# Fitting a nanobody to a STAS domain

How does a binder grip a surface where oily side chains lie beside charged ones? That is the problem at this site on a STAS domain-containing protein from Verrucomicrobiota. Covering its apolar helical face can release water, but covering nearby polar groups is costly unless they find new partners.

Target sequence: MKHKLENNQLSIFVEEDLLSTNVQEIRAHLEAAFSELKANAHVIVDITKCKIIDSQGLNLLIGLYKESTKKSASFKVIGCSPANLRLFSIFKLKERFGITE

Starting nanobody: QVQLQESGGGLVQAGGSLRLSCAASGSILSIYQTDWDRQAPGKQRELVATIFSDGLIGYADSVKGRFTISRDNAKNTVYLQMNSLKPEDTAVYYCNALALIRGGHRDRYWGQGTQVTVSS

This is the structural model for those sequences.
Amino acid sequence: MKHKLENNQLSIFVEEDLLSTNVQEIRAHLEAAFSELKANAHVIVDITKCKIIDSQGLNLLIGLYKESTKKSASFKVIGCSPANLRLFSIFKLKERFGITE
Amino acid sequence: QVQLQESGGGLVQAGGSLRLSCAASGSILSIYQTDWDRQAPGKQRELVATIFSDGLIGYADSVKGRFTISRDNAKNTVYLQMNSLKPEDTAVYYCNALALIRGGHRDRYWGQGTQVTVSS
């Protein structure tokens, strides 16, 4: 997992599946980056390389959304596969994740 | 290799109930998620219900309150209890599972489908 913070935009590049085996490490890695966000920041999570999201991976994404909202930052998930979109739809997350058709 | 076998489909009158089963077999290390999808003639396949290995459950709005997904880990079987059936529930129902198999590979496996027909 990589991230880049420039011009009040935090870009997160997920390079692996989001699973119970790695979500705690990913959350810990991003904590400092989130603490540096200013008001009206933009958080973009790119999951293009992420094939599989289990329930803990889904909770990680929801947690990032909540932290972004707490900081008054916008939040968007990009690079969603059809399987990801089905999952987000059934849990009513498409709007929160900034996903438009 | 993983095989999923659906059963329990059939013809039922509106208002009736059916229970679908999805039995998984093969060289499975773990199952992360099992879904029931359905496809009516001339329509796109839609996700109906999902259950994760930790028990998190999701339902499509069209079936919420009428369908219940559950799992029996001892039998490697996932069930879909369908109550208060409507003609619009008529479809082929597919189970599918996201599983880890030998070698660390993760993939999604699909069953052959079982027909559910709800008559008015």
């Amino acid at each position: 997992m990589k991230h880049k913070l420039e011009n009040n935009q935090l870009s997160i590049f997920v390079e692996e599946d989001l699973l119970s085996t790695n979500v705690q490490e990913i959350r810990a890695h991003l904590e400092a980056a989130f603490s540096e966000l200013k008001a009206n920041a933009h958080v973009i999570v790119d999951i293009t390389k992420c094939k599989i999201i289990d329930s803990q991976g889904l909770n990680l994404l929801i947690g990032l959304y909540k932290e972004s909202t707490k900081k008054s930052a916008s939040f968007k998930v990009i690079g969603c596969s059809p399987a990801n979109l089905r999952l987000f739809s059934i849990f009513k997350l498409k709007e929160r994740f900034g996903i438009t058709e | 290799q993983v095989q999923l076998q659906e059963s329990g489909g059939g013809l039922v009158q509106a208002g009736g109930s059916l229970r679908l089963s999805c039995a998984a077999s093969g060289s499975i290390l773990s199952i992360y998620q099992t879904d029931w999808d359905r496809q009516a003639p001339g329509k796109q396949r839609e996700l109906v219900a999902t259950i994760f290995s930790d028990g998190l459950i999701g339902y499509a709005d069209s079936v919420k309150g009428r369908f219940t997904i559950s799992r029996d880990n001892a039998k490697n079987t996932v069930y879909l209890q369908m109550n208060s059936l409507k003609p619009e529930d008529t479809a082929v129902y597919y189970c599918n599972a996201l599983a880890l198999i030998r070698g660390g590979h993760r993939d999604r496996y699909w069953g052959q489908g079982t027909q559910v027909t709800v008559s008015s």

Every structure and effect described here is computed rather than measured. Numbering runs sequentially along each chain, without an antibody scheme. Each mutant is made from, and compared with, the best design so far, called the incumbent.

At the start, the binder's CDR2 and framework Leu47 cover the target's Leu87, Ile90 and Phe91, while CDR3 meets the target's Ile52. Salt bridges join binder Asp37 to target Arg86, binder Asp61 to target Lys92, and binder Arg106 to target Asp17.

## CDR2, CDR1 and the helical face

Is F52L, in CDR2, harmful or helpful to the complex? Helpful, by prediction, and this mutant becomes the incumbent. The binder's Phe52 lies against the target's Asp54, Ser55, Leu87 and Phe91. Leucine keeps all but the Asp54 contact, and the binder's own Asp54 now settles against target Ser55. The aromatic ring seems unnecessary, and a smaller side chain may let the loop seat more comfortably.

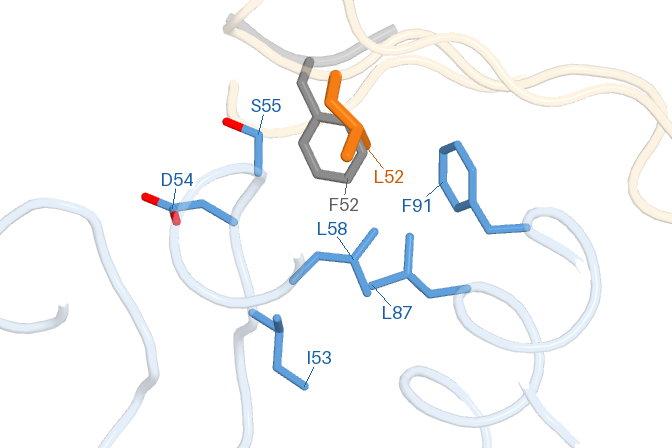
F52L near target Asp54, Ser55, Leu87 and Phe91, with the old side chain gray, the new one orange and target residues blue. These views use one predicted model apiece and draw its polar contacts as dashes; the description keeps to bonds found in a majority of the models.

Is L56F+G58S, also in CDR2, tolerated without loss of affinity? No, predicted affinity falls, and the incumbent stays. Binder Phe56 keeps leucine's contact with target Phe91 and adds Ser55. Where binder Gly58 only grazes target Ile90 and Phe91, serine rests against both and hydrogen-bonds to the Ile90 backbone. These added contacts do not explain the loss, and this mutant cannot tell us which change is responsible.

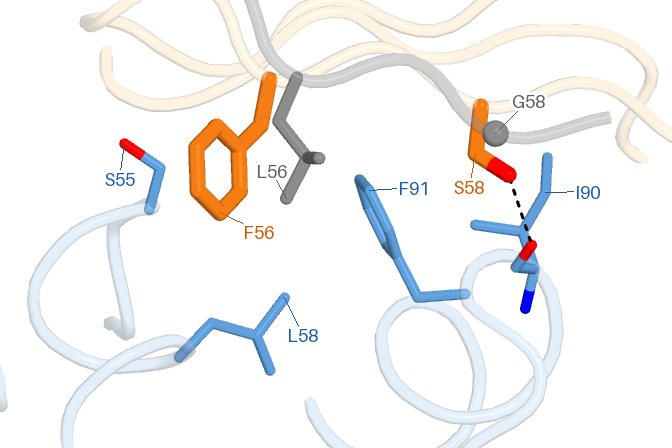
L56F+G58S with target Ser55, Leu58, Ile90 and Phe91.

How would you characterise the impact of Y32V+Q33M, in CDR1, on the bound state? It is essentially unaltered in the prediction, so neither change is kept. Binder position 32 trades target Ile52 for Asp54, and Met33 leans on target Leu87, which glutamine only brushes. Meanwhile, binder Arg106 loses its salt bridge to target Asp17, and binder Asp54 eases away from target Ser55. Gains and losses may cancel.

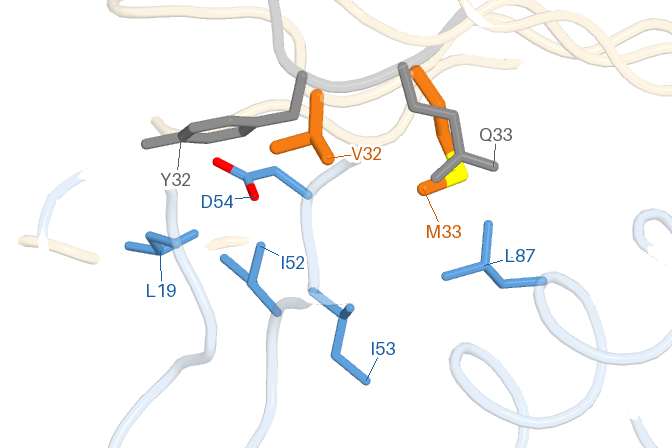
Y32V+Q33M with target Leu19, Ile52, Asp54 and Leu87.

Does G58T, in CDR2, help or harm the complex? It is predicted to do great harm and is discarded. Like serine, threonine makes fuller contact than glycine with target Ile90 and Phe91 and hydrogen-bonds to the Ile90 backbone. However, binder Thr50 loses touch with Phe91. A side chain here may wedge the surfaces apart, a cost the new hydrogen bond would not repay.

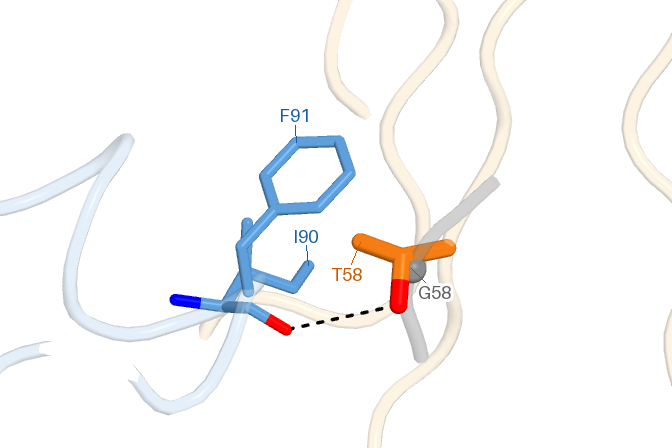
G58T beside target Ile90 and Phe91.

## CDR1 and the target's Arg86

Can the binder take Y32E+D35K, in CDR1, without losing affinity? No, predicted affinity drops sharply, and the incumbent stands. In the incumbent, Tyr32 lies against target Ile52 and Asp35 forms a salt bridge with target Arg86. The mutant cannot be placed reliably on the target, so its contacts are unknown. Lysine facing arginine could repel, and glutamate is a poor partner for isoleucine, but their effects cannot be separated.

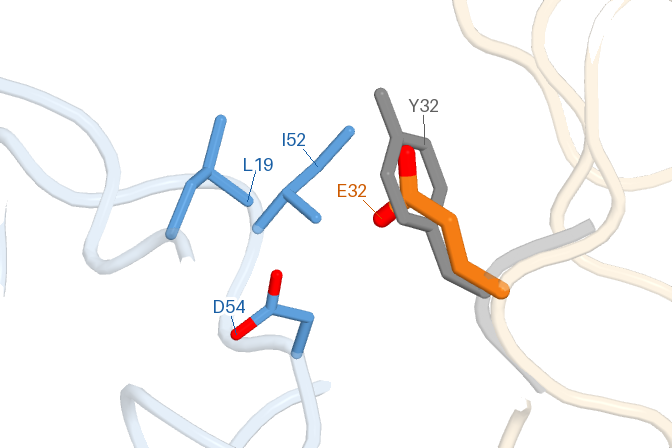
Y32E near target Leu19, Ile52 and Asp54, with the mutant laid onto the earlier design's pose.

What does D35Q, in CDR1, do to the bound state? The modelled complex is destabilised, and Asp35 is retained. The salt bridge to target Arg86 gives way to a glancing contact from neutral glutamine. Binder Arg106 gains contact with target Leu19, and binder Arg108 is no longer close to the like charge of Arg86, yet these shifts do not compensate. This suggests that the negative charge at position 35 matters, consistent with the lysine mutant.

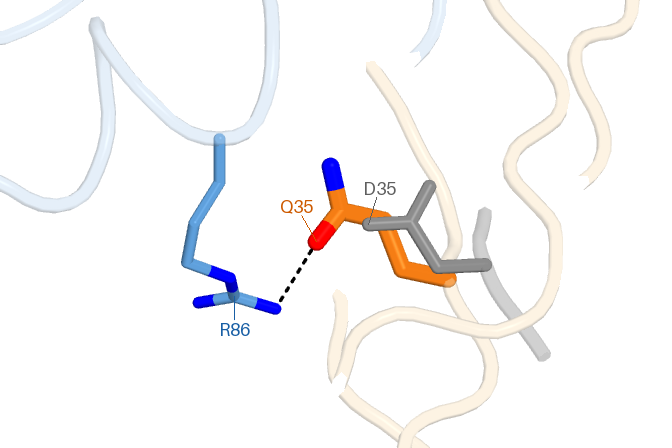
D35Q facing target Arg86.

## Side-chain bulk in CDR2 and CDR3

Is L52T, in CDR2, helpful or harmful? Neither: it is predicted to be roughly neutral, and leucine stays. Threonine only skims target Ser55 and Leu87 and gives up Phe91, while binder Asp54 gains contact with target Asp54. Since both leucine and threonine serve where phenylalanine does less well, avoiding bulk at position 52 may matter more than filling the space.

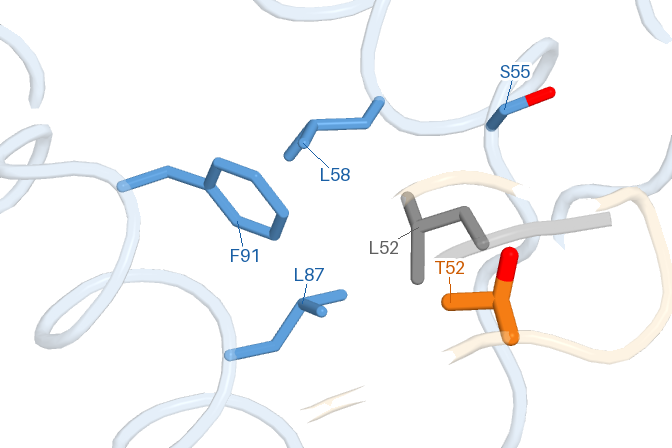
L52T with target Ser55, Leu58, Leu87 and Phe91.

Is affinity preserved with L98G, in CDR3? No, some is lost in the prediction, and the change is dropped. Binder Leu98 rests on target Ile52, which glycine scarcely reaches. Removing the side chain probably uncovers apolar surface and may also loosen the loop, so this position appears to benefit from some reach.

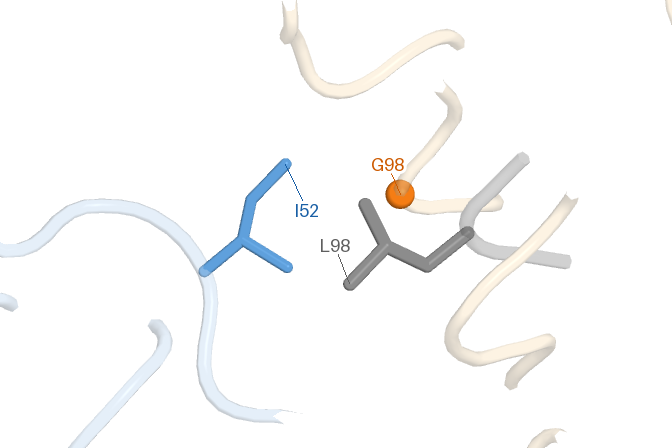
L98G beside target Ile52.

How does the bound state respond to S53Q+G58Y, in CDR2? It is computed to be less stable, so the incumbent remains. Neither serine nor glutamine at binder position 53 holds a steady target contact. Tyr58 covers target Ile90 and Phe91, but binder Leu47 parts from target Arg86, binder Thr50 from Phe91, and binder Asp61 from its salt bridge with Lys92. Crowding at position 58 would fit the serine and threonine mutants too, although a contribution from S53Q cannot be excluded.

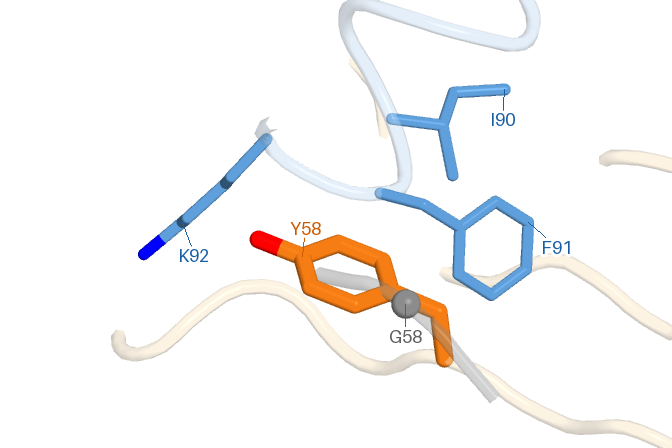
G58Y with target Ile90, Phe91 and Lys92.

Does the complex gain or suffer from Q33E+R108F, in CDR1 and CDR3? It suffers badly in the prediction, and both changes are rejected. Beforehand, binder Gln33 grazes target Leu87, and binder Arg108 lies against target Arg86 despite their like charges. Afterwards, no trustworthy arrangement of the complex emerges. A carboxylate near apolar Leu87 could be costly, as could a rigid ring at position 108, but neither is tested alone.

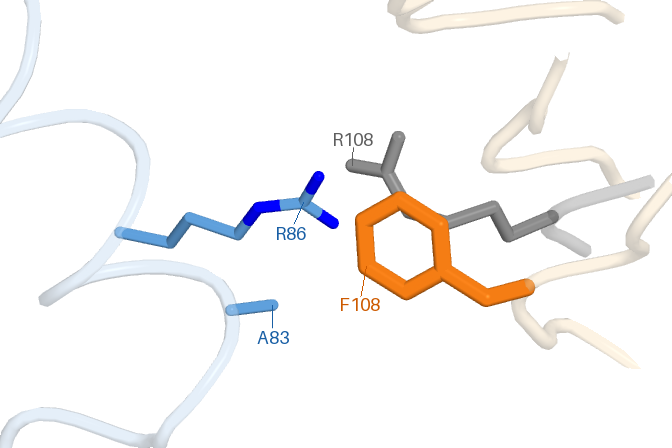
R108F near target Ala83 and Arg86.

## The CDR2 turn and the rim of the site

Is D54G, in CDR2, tolerated without loss of affinity? Yes, predicted affinity even improves, and this mutant is the new incumbent. Binder Asp54 touches and hydrogen-bonds to target Ser55. With glycine there, the backbone of binder Gly54, Gly55 and Leu56 hydrogen-bonds to that serine, and Leu56 also reaches target Leu58. Glycine probably lets the turn approach more closely, and it removes a negative charge from the neighbourhood of target Asp54.

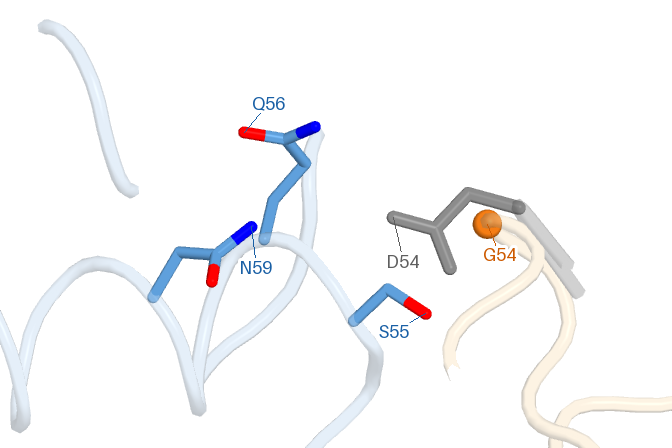
D54G with target Ser55, Gln56 and Asn59.

What is the impact of L56M, in CDR2, on the bound state? Little or none is predicted, so Leu56 is kept. Methionine touches the same target residues, Ser55, Leu58 and Phe91, although this position's backbone hydrogen bond to Ser55 disappears. Either aliphatic side chain seems able to cover this patch.

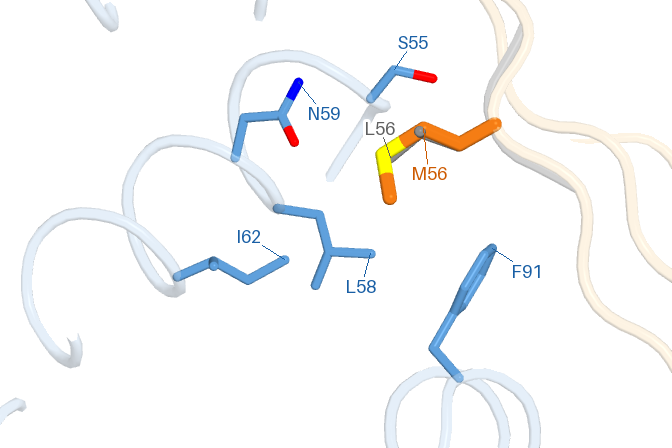
L56M with target Ser55, Leu58, Asn59, Ile62 and Phe91.

Is R108S, in CDR3, harmful or helpful? It is roughly neutral by prediction and is not carried forward. Serine makes no lasting target contact and removes the positive charge close to target Arg86, but binder Asn96 also loses its hydrogen bond to Arg86. These effects may offset each other. The result hints that losing arginine is not, in itself, what undermines Q33E+R108F.

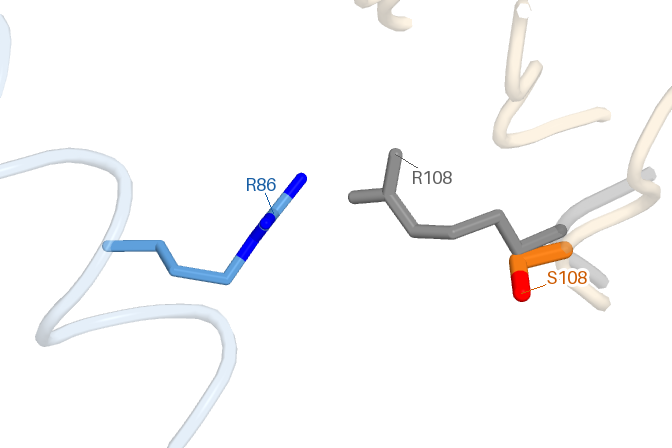
R108S near target Arg86.

Does affinity survive S53R+L98R, in CDR2 and CDR3? Yes, predicted affinity rises greatly, and this mutant takes over as incumbent. Binder Ser53 only brushes target Asp54 and Ser55, whereas Arg53 forms a salt bridge with Asp54 and hydrogen-bonds through its backbone to Ser55, including to the serine's own backbone. Binder position 98 exchanges leucine's contact with target Ile52 for a hydrogen bond from arginine to the backbone of target Lys51. Long, positive side chains plausibly suit this loop's carboxylate and backbone carbonyls, but the gain belongs to the pair, since neither change is made alone.

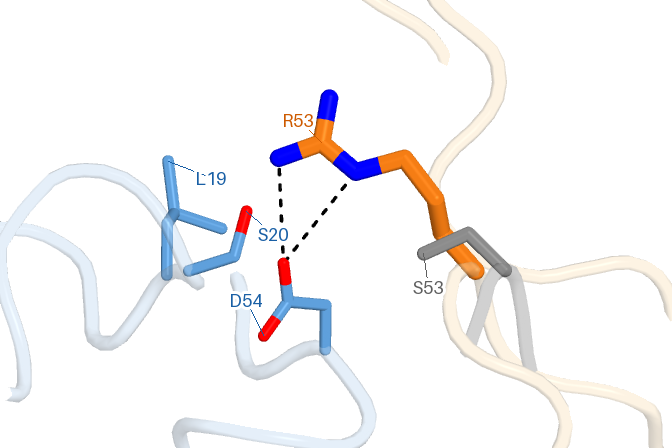
S53R with target Leu19, Ser20 and Asp54.

How does Y59E, in CDR2, affect the bound state? Its modelled stability is about the same, and the incumbent holds. Binder Tyr59 has only marginal contact with target Ile90 and Lys92. Glu59 hydrogen-bonds to Lys92 through its backbone, but forms no salt bridge, which may be why the added charge brings no clear benefit.

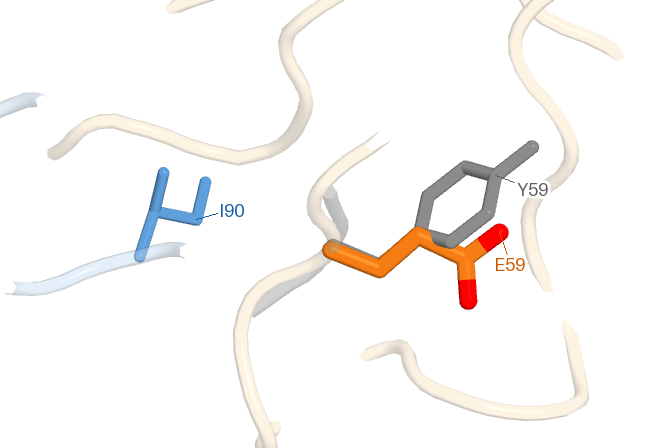
Y59E near target Ile90.

Does T34N, in CDR1, help or harm the complex? Neither, according to the prediction, and Thr34 stays. Neither threonine nor asparagine has a steady partner on the target, so swapping these small polar residues probably leaves the interface much as it is.

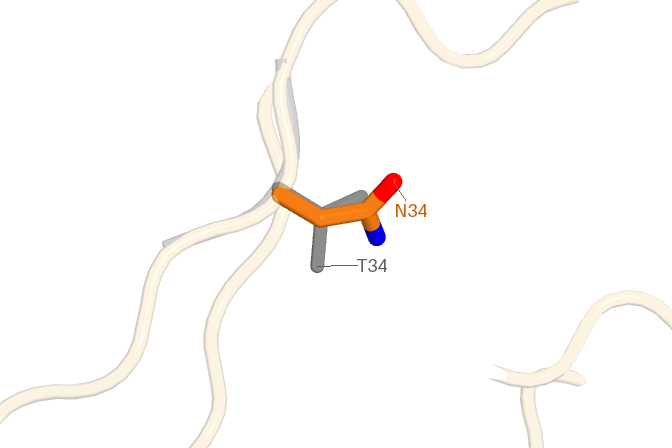
T34N, with no target residue close enough to be drawn.

## The whole interface

The best design overall carries F52L+S53R+D54G+L98R. It is predicted to bind far better than the starting nanobody, with a confidently modelled interface.

Final nanobody: QVQLQESGGGLVQAGGSLRLSCAASGSILSIYQTDWDRQAPGKQRELVATILRGGLIGYADSVKGRFTISRDNAKNTVYLQMNSLKPEDTAVYYCNARALIRGGHRDRYWGQGTQVTVSS

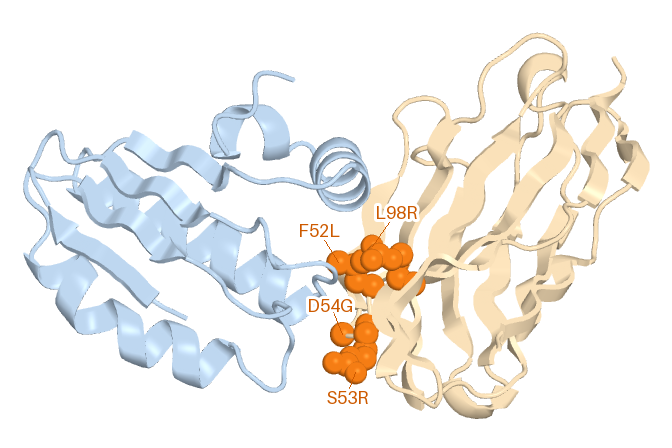
The final complex, with the target pale blue, the binder pale orange and side chains that differ from the start as orange spheres.

What does this target want from a binder? Over its Leu58, Leu87, Ile90 and Phe91, the predictions favor moderate side chains: the binder's existing Leu47 and Thr50, leucine or threonine at 52, and leucine or methionine at 56. They favor glycine at binder position 58, and again at 54, where the turn offers its backbone to target Ser55.

Around that patch, the predictions favor complementary charge. Binder Asp35 and Asp37 meet target Arg86, and binder Asp61 meets Lys92, though only Asp35 is tested directly. Binder Arg53 and Arg98, supported as a pair, engage target Asp54 and the Lys51 backbone, while binder Arg106 bridges to Asp17 and shares target Ile52 with binder Tyr32.

The predictions argue against phenylalanine at binder position 52, a side chain at 58, loss of the negative charge at 35 and glycine at 98, as well as the combinations Y32E+D35K and Q33E+R108F. They favor an added contact less when it displaces the contacts around it.